The target is the MIP18 family-like domain-containing protein.

Target sequence: MRDDIKINDRALALQDQIIEKLEKVFDTDVELDVYNLGLIYEINLDETGLCKIVMTFTDTACDCAESLPIEIVAGLKQIEGIKDIKVEVTWSPAWKITRISRYGRIALGLPPR

Starting minibinder sequence: SEELERIIEDLEEDMREVYEQLEENIEEYKRGNEDAKKYIRRLMKLFIKLARRYIRVVEKEIAQQ

Computed backbone of the complex, before any changes:
């Protein structure tokens, strides 16, 4: 799991499956998934199986603002141990390109950092 | 405000980096690297997203003046 995502122990136990599903949810403008683009800020899984996702977008006028949360919910619901998903969108802190992963930078044509 | 000024500076720096890489990929495309074409498209889209945020933050700062 990326160091810049706040994650609790229960969600961390499922991290490989969570990452796999998030990597299949794309921002179609830049053709990069929400995980490598750095849009996910927090992942919390409680004892009832409710997964809370805190995320952002690359800009405030994103046409994908309604579709990305829906796709995230659909993907994560396939994971055993996750019964429901709630997505919270935040604009603080503002997203920066420094949150793009090394893989994401290579995919976009930016210098690897 | 100082917070808005810092955000503006961060966006300007990010936009400069993206633009420099866009220029480099344009040169690679001219040299015959066809893979650069996809990077040009992706970097242009990323630049537009940053520019939209830049305009909004600048307008917010002006409104506070």
């Amino acid at each position: 799991m990326r160091d810049d995502i706040k994650i609790n122990d229960r969600a961390l136990a499922l991290q490989d499956q969570i990452i796999e599903k998030l990597e299949k949810v794309f921002d179609t403008d830049v053709e990069l998934d929400v995980y490598n683009l750095g849009l996910i800020y927090e992942i919390n899984l409680d004892e009832t199986g409710l997964c809370k996702i805190v995320m952002t977008f690359t800009d405030t006028a994103c046409d994908c603002a309604e579709s990305l949360p829906i796709e995230i919910v659909a993907g994560l619901k396939q994971i055993e141990g996750i019964k429901d998903i709630k997505v919270e969108v935040t604009w603080s802190p503002a997203w920066k390109i420094t949150r793009i992963s090394r893989y994401g930078r290579i995919a976009l044509g930016l210098p690897p950092r | 405000s100082e917070e808005l000024e810092r955000i503006i500076e961060d966006l300007e720096e990010d936009m400069r980096e993206v633009y420099e890489q866009l220029e480099e990929n344009i040169e690679e495309y001219k040299r015959g690297n066809e893979d650069a074409k996809k990077y040009i498209r992706r970097l242009m889209k990323l630049f537009i997203k940053l520019a939209r945020r830049y305009i909004r933050v600048v307008e917010k700062e002006i409104a506070q003046q």

Every structure and effect on binding described here is a computed estimate, and none has been measured.

What happens when the binder takes L43F and K49D together? The variant ranks worse than its parent, the best design so far, and the model cannot place it reliably. In the parent's second helix, Leu43 rests on the target's Leu110, while Lys49 forms salt bridges with the target's Asp27, Asp29 and Asp59. An aspartate among three others would probably be repelled, although the bulkier Phe43 may share the blame.

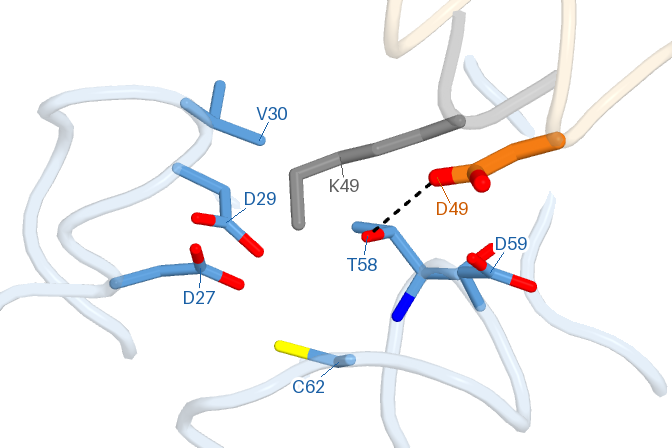
K49D beside target Asp27, Asp29 and Asp59, with the old side chain in gray, the new one in orange and target residues in blue. In every panel, a dashed line is a polar contact in that particular model; the text follows the consensus of the predictions, so the two can differ.

How do Y39H, L43S and K45Y, all in the second helix, fare? Predicted affinity is about the same. His39 keeps tyrosine's contacts with target Leu108 and Gly109 but not Ala107. Ser43 leaves target Leu110 and only grazes Leu108, and Tyr45 lies against target Asp29 as lysine did. The binder's Gln21 and Asn25 gain contacts with Gly109, perhaps offsetting the losses. The parent stays.

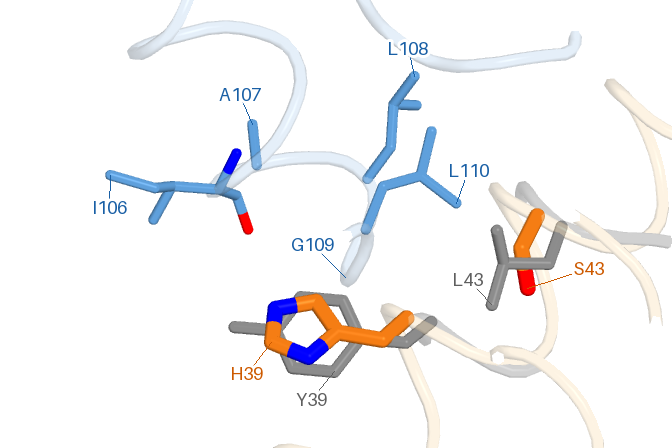
Y39H and L43S near target Ala107, Leu108, Gly109 and Leu110.

What follows from N25Y and R42V? The pair scores level with the parent and is not kept. In the first helix, Asn25 only brushes target Gly109, whereas Tyr25 lies against it and hydrogen-bonds to its backbone. Val42 gives up arginine's salt bridge to target Glu31 and hydrogen bond to the Ala107 backbone, touching Val30 and Leu108 instead. New packing may balance the lost polar contacts.

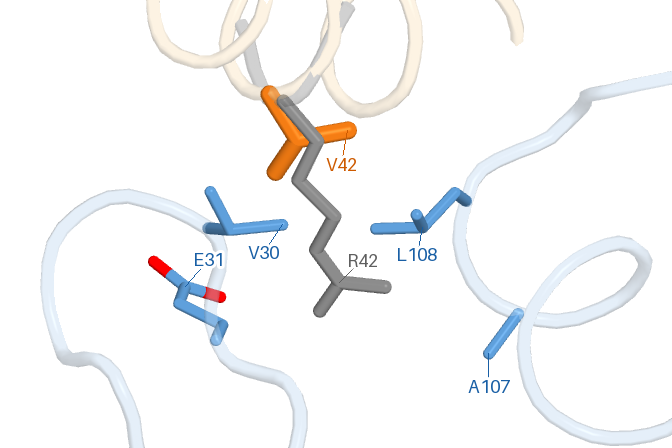
R42V near target Val30, Glu31, Ala107 and Leu108.

What about Y39I with R42F? This variant is predicted to bind more weakly, and no dependable arrangement emerges for the complex. The parent's Tyr39 covers target Ala107 to Gly109, and its Arg42 reaches Glu31. A branched isoleucine and a rigid phenyl ring, one helical turn apart, may fit this surface poorly. Lost charge alone seems an unlikely cause, since the Val42 variant held its rank.

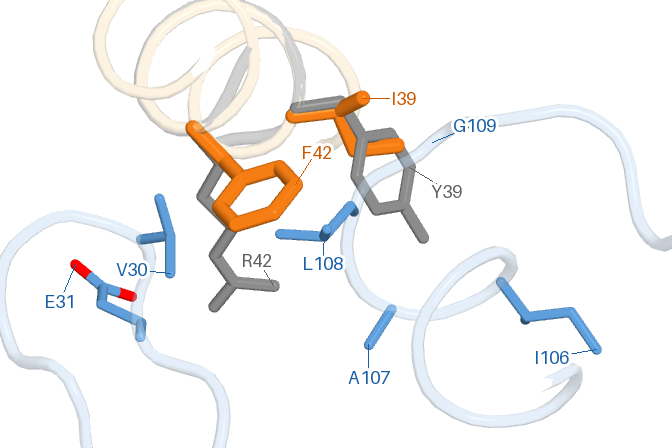
R42F and Y39I laid onto the parent's pose, near target Val30, Glu31, Ala107 and Leu108.

What does Q21W do by itself? It is expected to help, and the variant becomes the parent. Like glutamine, Trp21 sits in the first helix against target Leu110 and Pro111, and its nonpolar ring plausibly suits these hydrophobic residues better than an amide does. The binder's Glu17 also gains contact with target Ile97, and Asn25 hydrogen-bonds to the Gly109 backbone.

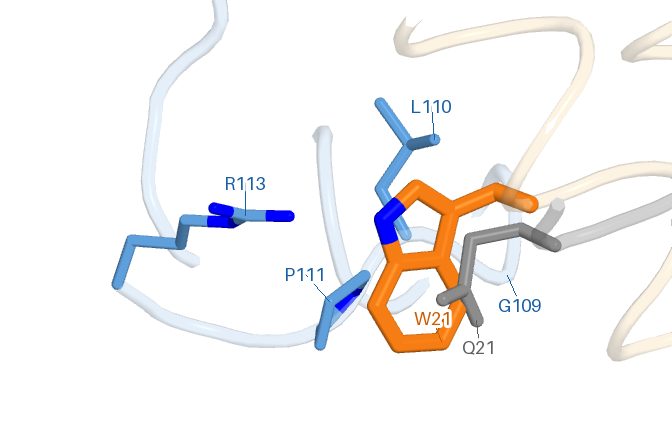
Q21W beside target Leu110 and Pro111.

How does this new parent respond to W21A and Y39H? Predicted affinity is higher, and both mutations are carried forward. Ala21 still touches target Leu110 but no longer Pro111, while His39 keeps Leu108 and Gly109 and lets go of Ala107. These reduced contacts do not explain the gain, and neither mutation can be credited alone. Tryptophan's bulk appears dispensable, so a nonpolar surface facing Leu110 may be what counts.

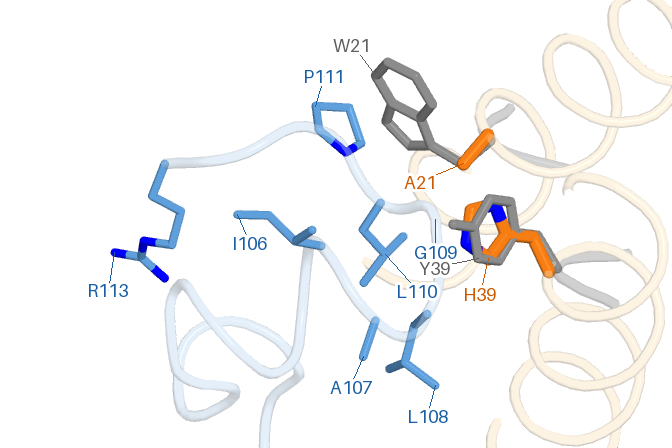
W21A and Y39H along target Ala107 to Pro111.

What is the effect of E24Y and R56A? The ranking is essentially unchanged, so the parent stays. Position 24, in the first helix, makes no lasting target contact with either side chain. Arg56, late in the second helix, has a salt bridge to target Asp59 and a hydrogen bond to Thr60, and alanine loses both. Such links at the rim of an interface may be worth little because water competes for them.

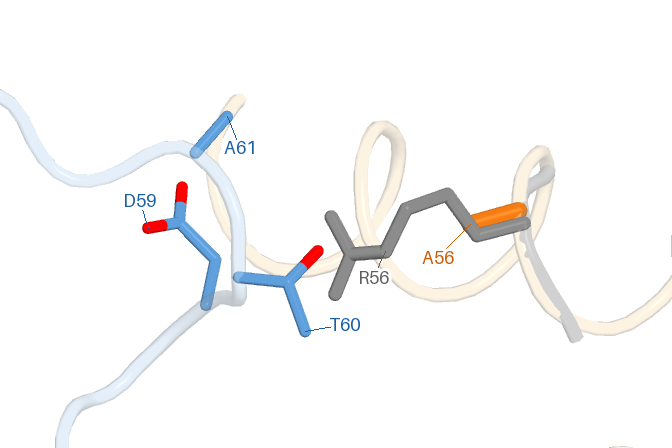
R56A near target Asp59, Thr60 and Ala61.

Where do Y19A, R42K and K45A leave the design? It is predicted to bind more tightly, and all three pass into the new parent. Position 19 is off the interface before and after. Lys42 trades arginine's salt bridge to target Glu31 and hydrogen bond to Ala107 for packing along Val30 and Glu31, while keeping Leu108. Ala45 touches target Asp29 as lysine did. A better fit against this target loop, or alanine's preference for helices, could contribute, but the effects cannot be separated.

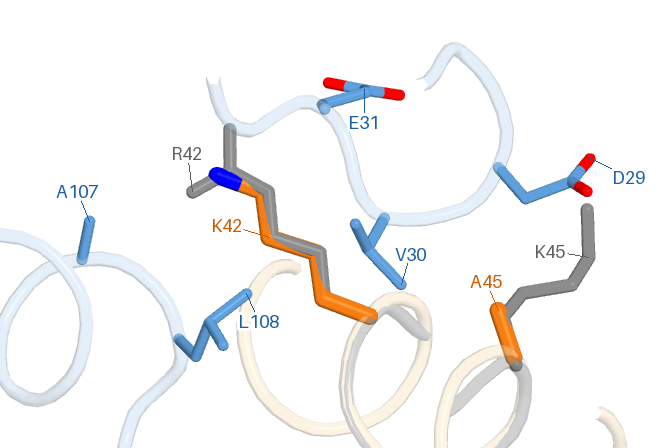
R42K and K45A near target Asp29, Val30, Glu31 and Leu108.

What comes of D14N, in the first helix? It is expected to hurt and is dropped. Asn14 touches target Ile97 and hydrogen-bonds to its backbone just as aspartate does, but it carries no charge. Elsewhere, the binder's Leu50 shifts from Ile97 to Trp95, Asp10 stops packing against target Lys96, and Arg52 loses its salt bridge to target Asp59. Aspartate may hold this region in place better, as a stronger hydrogen-bond acceptor whose charge complements nearby Lys96.

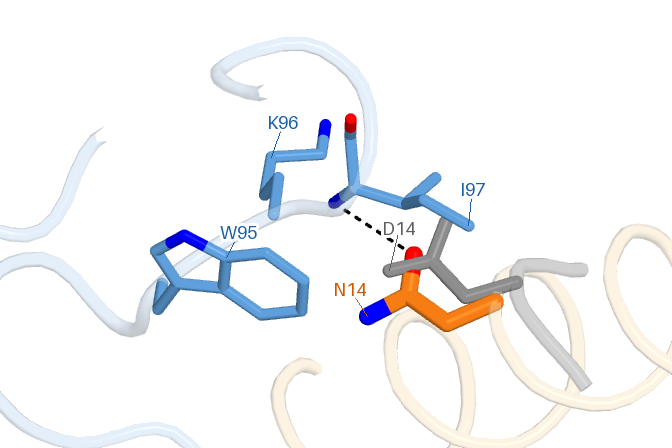
D14N beside target Trp95, Lys96 and Ile97.

How do E9R, E23R and E61W compare with the parent? They rank about the same and are left behind. None of these binder positions holds a target contact before or after, which probably explains the tolerance of two charge reversals and a large ring. Some contacts elsewhere lapse, including those of binder Leu50 with target Ile97 and binder Arg53 with the Trp95 backbone, so losing a contact does not always cost rank.

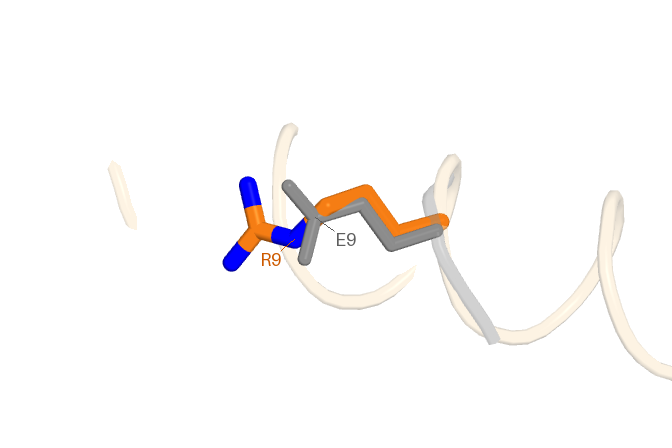
E9R, with no target residue close enough to be drawn.

What does L22I change? Predicted affinity hardly moves, and Leu22 stays. Although it follows Ala21 in the first helix, neither leucine nor isoleucine here engages the target. Exchanging one hydrophobic isomer for another presumably leaves the binding face much as it was.

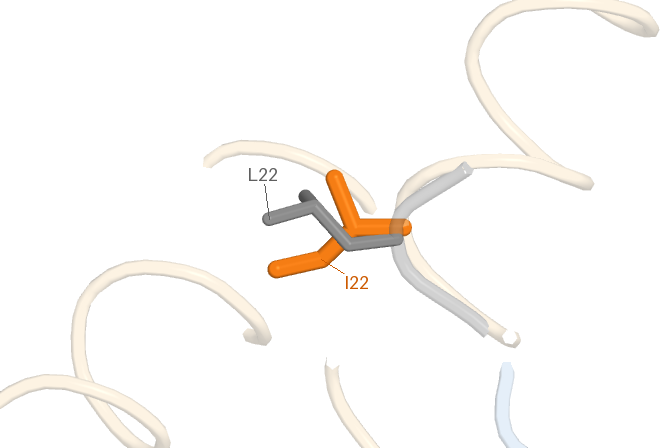
L22I, with no target residue near enough to show.

What happens with A21M, L50F and R53Q? The variant ranks far worse, with no trustworthy placement on the target. In the parent, Ala21 meets target Leu110, Leu50 meets Ile97, and Arg53 hydrogen-bonds to the backbones of Thr58 and Trp95. Phenylalanine may crowd Ile97, and the shorter, neutral glutamine may fail to span those two backbone sites. Methionine is a less obvious suspect, since the larger Trp21 fitted in an earlier parent, but no mutation is isolated here.

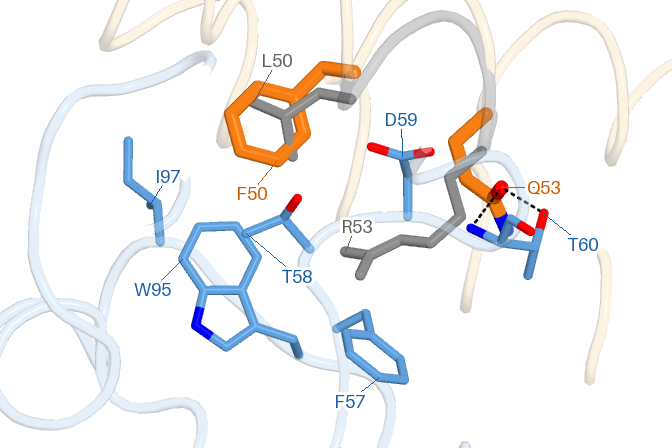
R53Q and L50F near target Thr58, Asp59, Trp95 and Ile97.

How does E17W paired with L50S turn out? Predicted affinity is much lower. In the first helix, Glu17 touches target Ile97 and forms a salt bridge with Arg105. Trp17 loses that bridge but spreads across Ile97, Arg105, Leu110 and Arg113 and hydrogen-bonds to the Pro111 backbone. Ser50, unlike leucine, makes no lasting target contact. The broader footprint apparently cannot make up for losing a charge pair, a hydrophobic side chain beside Ile97, or both.

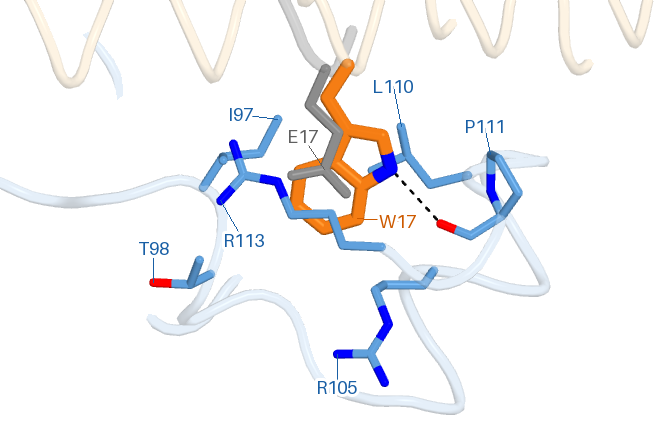
E17W among target Ile97, Arg105, Leu110, Pro111 and Arg113.

What does the charge reversal K38E bring? It scores about level with the parent, which is retained. Lys38, early in the second helix, has no steady partner on the target, while Glu38 comes near the like-charged target Glu31. Any repulsion seems small, perhaps because an exposed side chain can turn toward water.

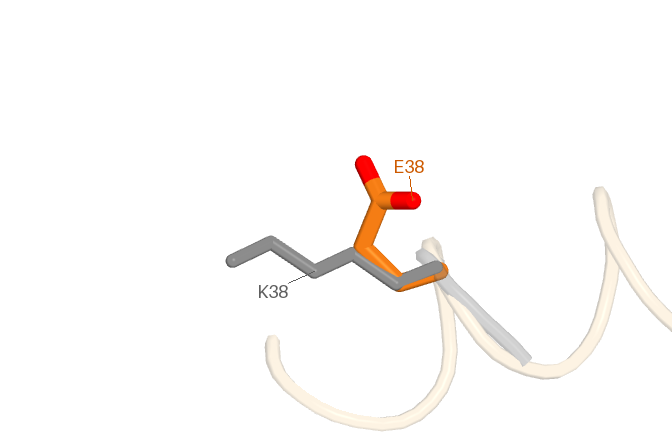
K38E, shown without target residues because none is close enough to draw.

What if D14N comes with I55V? The pair is predicted to bind more weakly. Position 55, in the second helix, stays clear of the target. Asn14 keeps aspartate's contacts with target Ile97 and adds a hydrogen bond to the Trp95 backbone, but binder Arg53 loses its own bond there and Leu50 again moves from Ile97 to Trp95. D14N ranked worse alone, making it the likely cause.

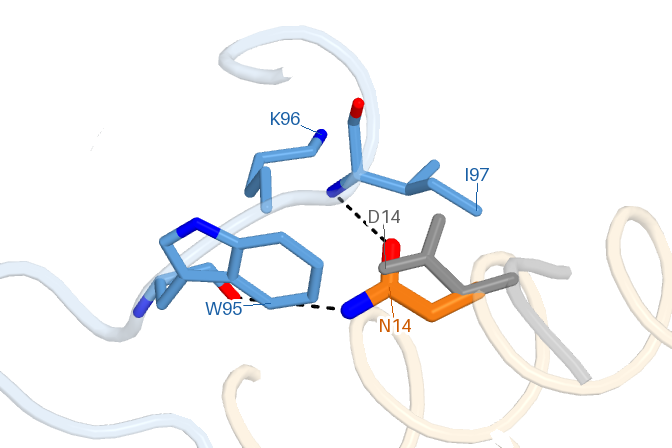
D14N, from the variant with I55V, near target Trp95, Lys96 and Ile97.

And D14N with I26V? This variant also scores below the parent. Neither isoleucine nor valine at position 26, in the first helix, holds a target contact. Asn14 retains the hydrogen bond to target Ile97, yet binder Leu50 makes the same shift, and Leu46 and Arg53 both lose hold of target Trp95. The repeated pattern again points to position 14.

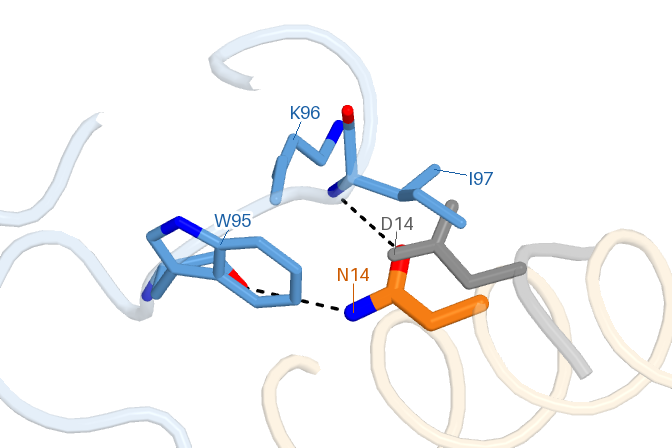
D14N, from the variant with I26V, beside target Trp95, Lys96 and Ile97.

How does D14S fare alone? It is expected to hurt. Ser14 still touches target Ile97 but lacks aspartate's hydrogen bond to its backbone. The binder's Glu17 and Leu50 also lose Ile97, and Arg53 loses its bond to Trp95. Asparagine kept the Ile97 hydrogen bond and ranked worse too, so the missing negative charge is the simplest shared explanation.

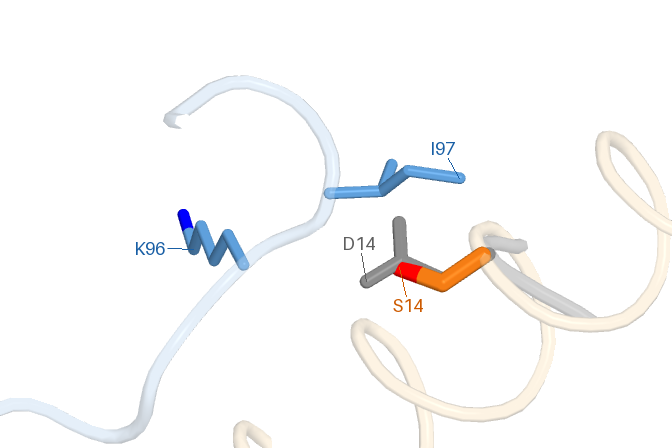
D14S next to target Lys96 and Ile97.

What results from D14G, L43I and R53F? The variant is predicted to bind far more weakly. Gly14 loses the backbone hydrogen bond and only skims target Ile97. Ile43 touches target Gly109 in place of Leu108 and Leu110. Phe53 lies against target Asp59, Thr60 and Ala94 but cannot make arginine's hydrogen bonds to Thr58 and Trp95. Removing polar anchors from both helices probably adds up, and glycine may also loosen the first helix, though each mutation's share is unknown.

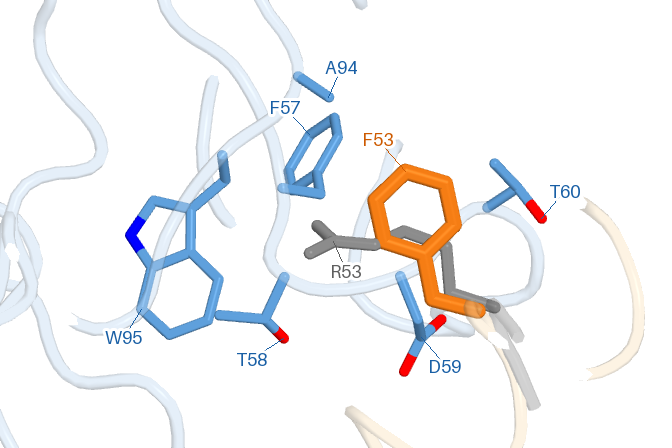
R53F among target Thr58, Asp59, Thr60, Ala94 and Trp95.

The best design overall is the parent established in the eighth round. It differs from the start by Y19A, Q21A, Y39H, R42K and K45A, ranks far better, and has a confidently predicted interface.

Final sequence: SEELERIIEDLEEDMREVAEALEENIEEYKRGNEDAKKHIRKLMALFIKLARRYIRVVEKEIAQQ

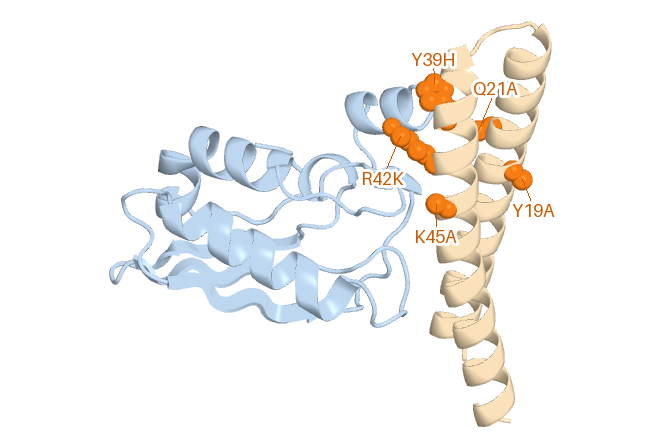
The final complex, with the target pale blue, the binder pale orange and side chains that differ from the start as orange spheres.

For this target, the predictions favor a binder with acidic side chains facing the region around Lys96, Ile97 and Arg105. Binder Asp14 has the clearest support, since even asparagine or serine lowers predicted affinity, and Asp10 and Glu17 supply the salt bridges. The second helix presents basic side chains: Lys49 to target Asp27 and Asp29, Arg41 to Glu31, Arg52 to Asp59, and Arg53 to the Thr58 and Trp95 backbones.

Between these charged regions, binder Leu46 and Leu50 cover target Trp95 and Ile97. Ala21, Asn25, His39 and Leu43 line the target's Leu108 to Leu110, while Lys42 and Ala45 fit against Asp29 to Glu31. Position 21 does well with a nonpolar side chain, which can be small. Arg56 and the outward-facing positions tested appear more forgiving.

The predictions argue against removing the charge at 14. With less certainty, because these mutations came in combination, they also disfavor an acid at 49, replacing Glu17 with tryptophan, changing Leu50 to serine or phenylalanine, losing Arg53, and pairing Ile39 with Phe42.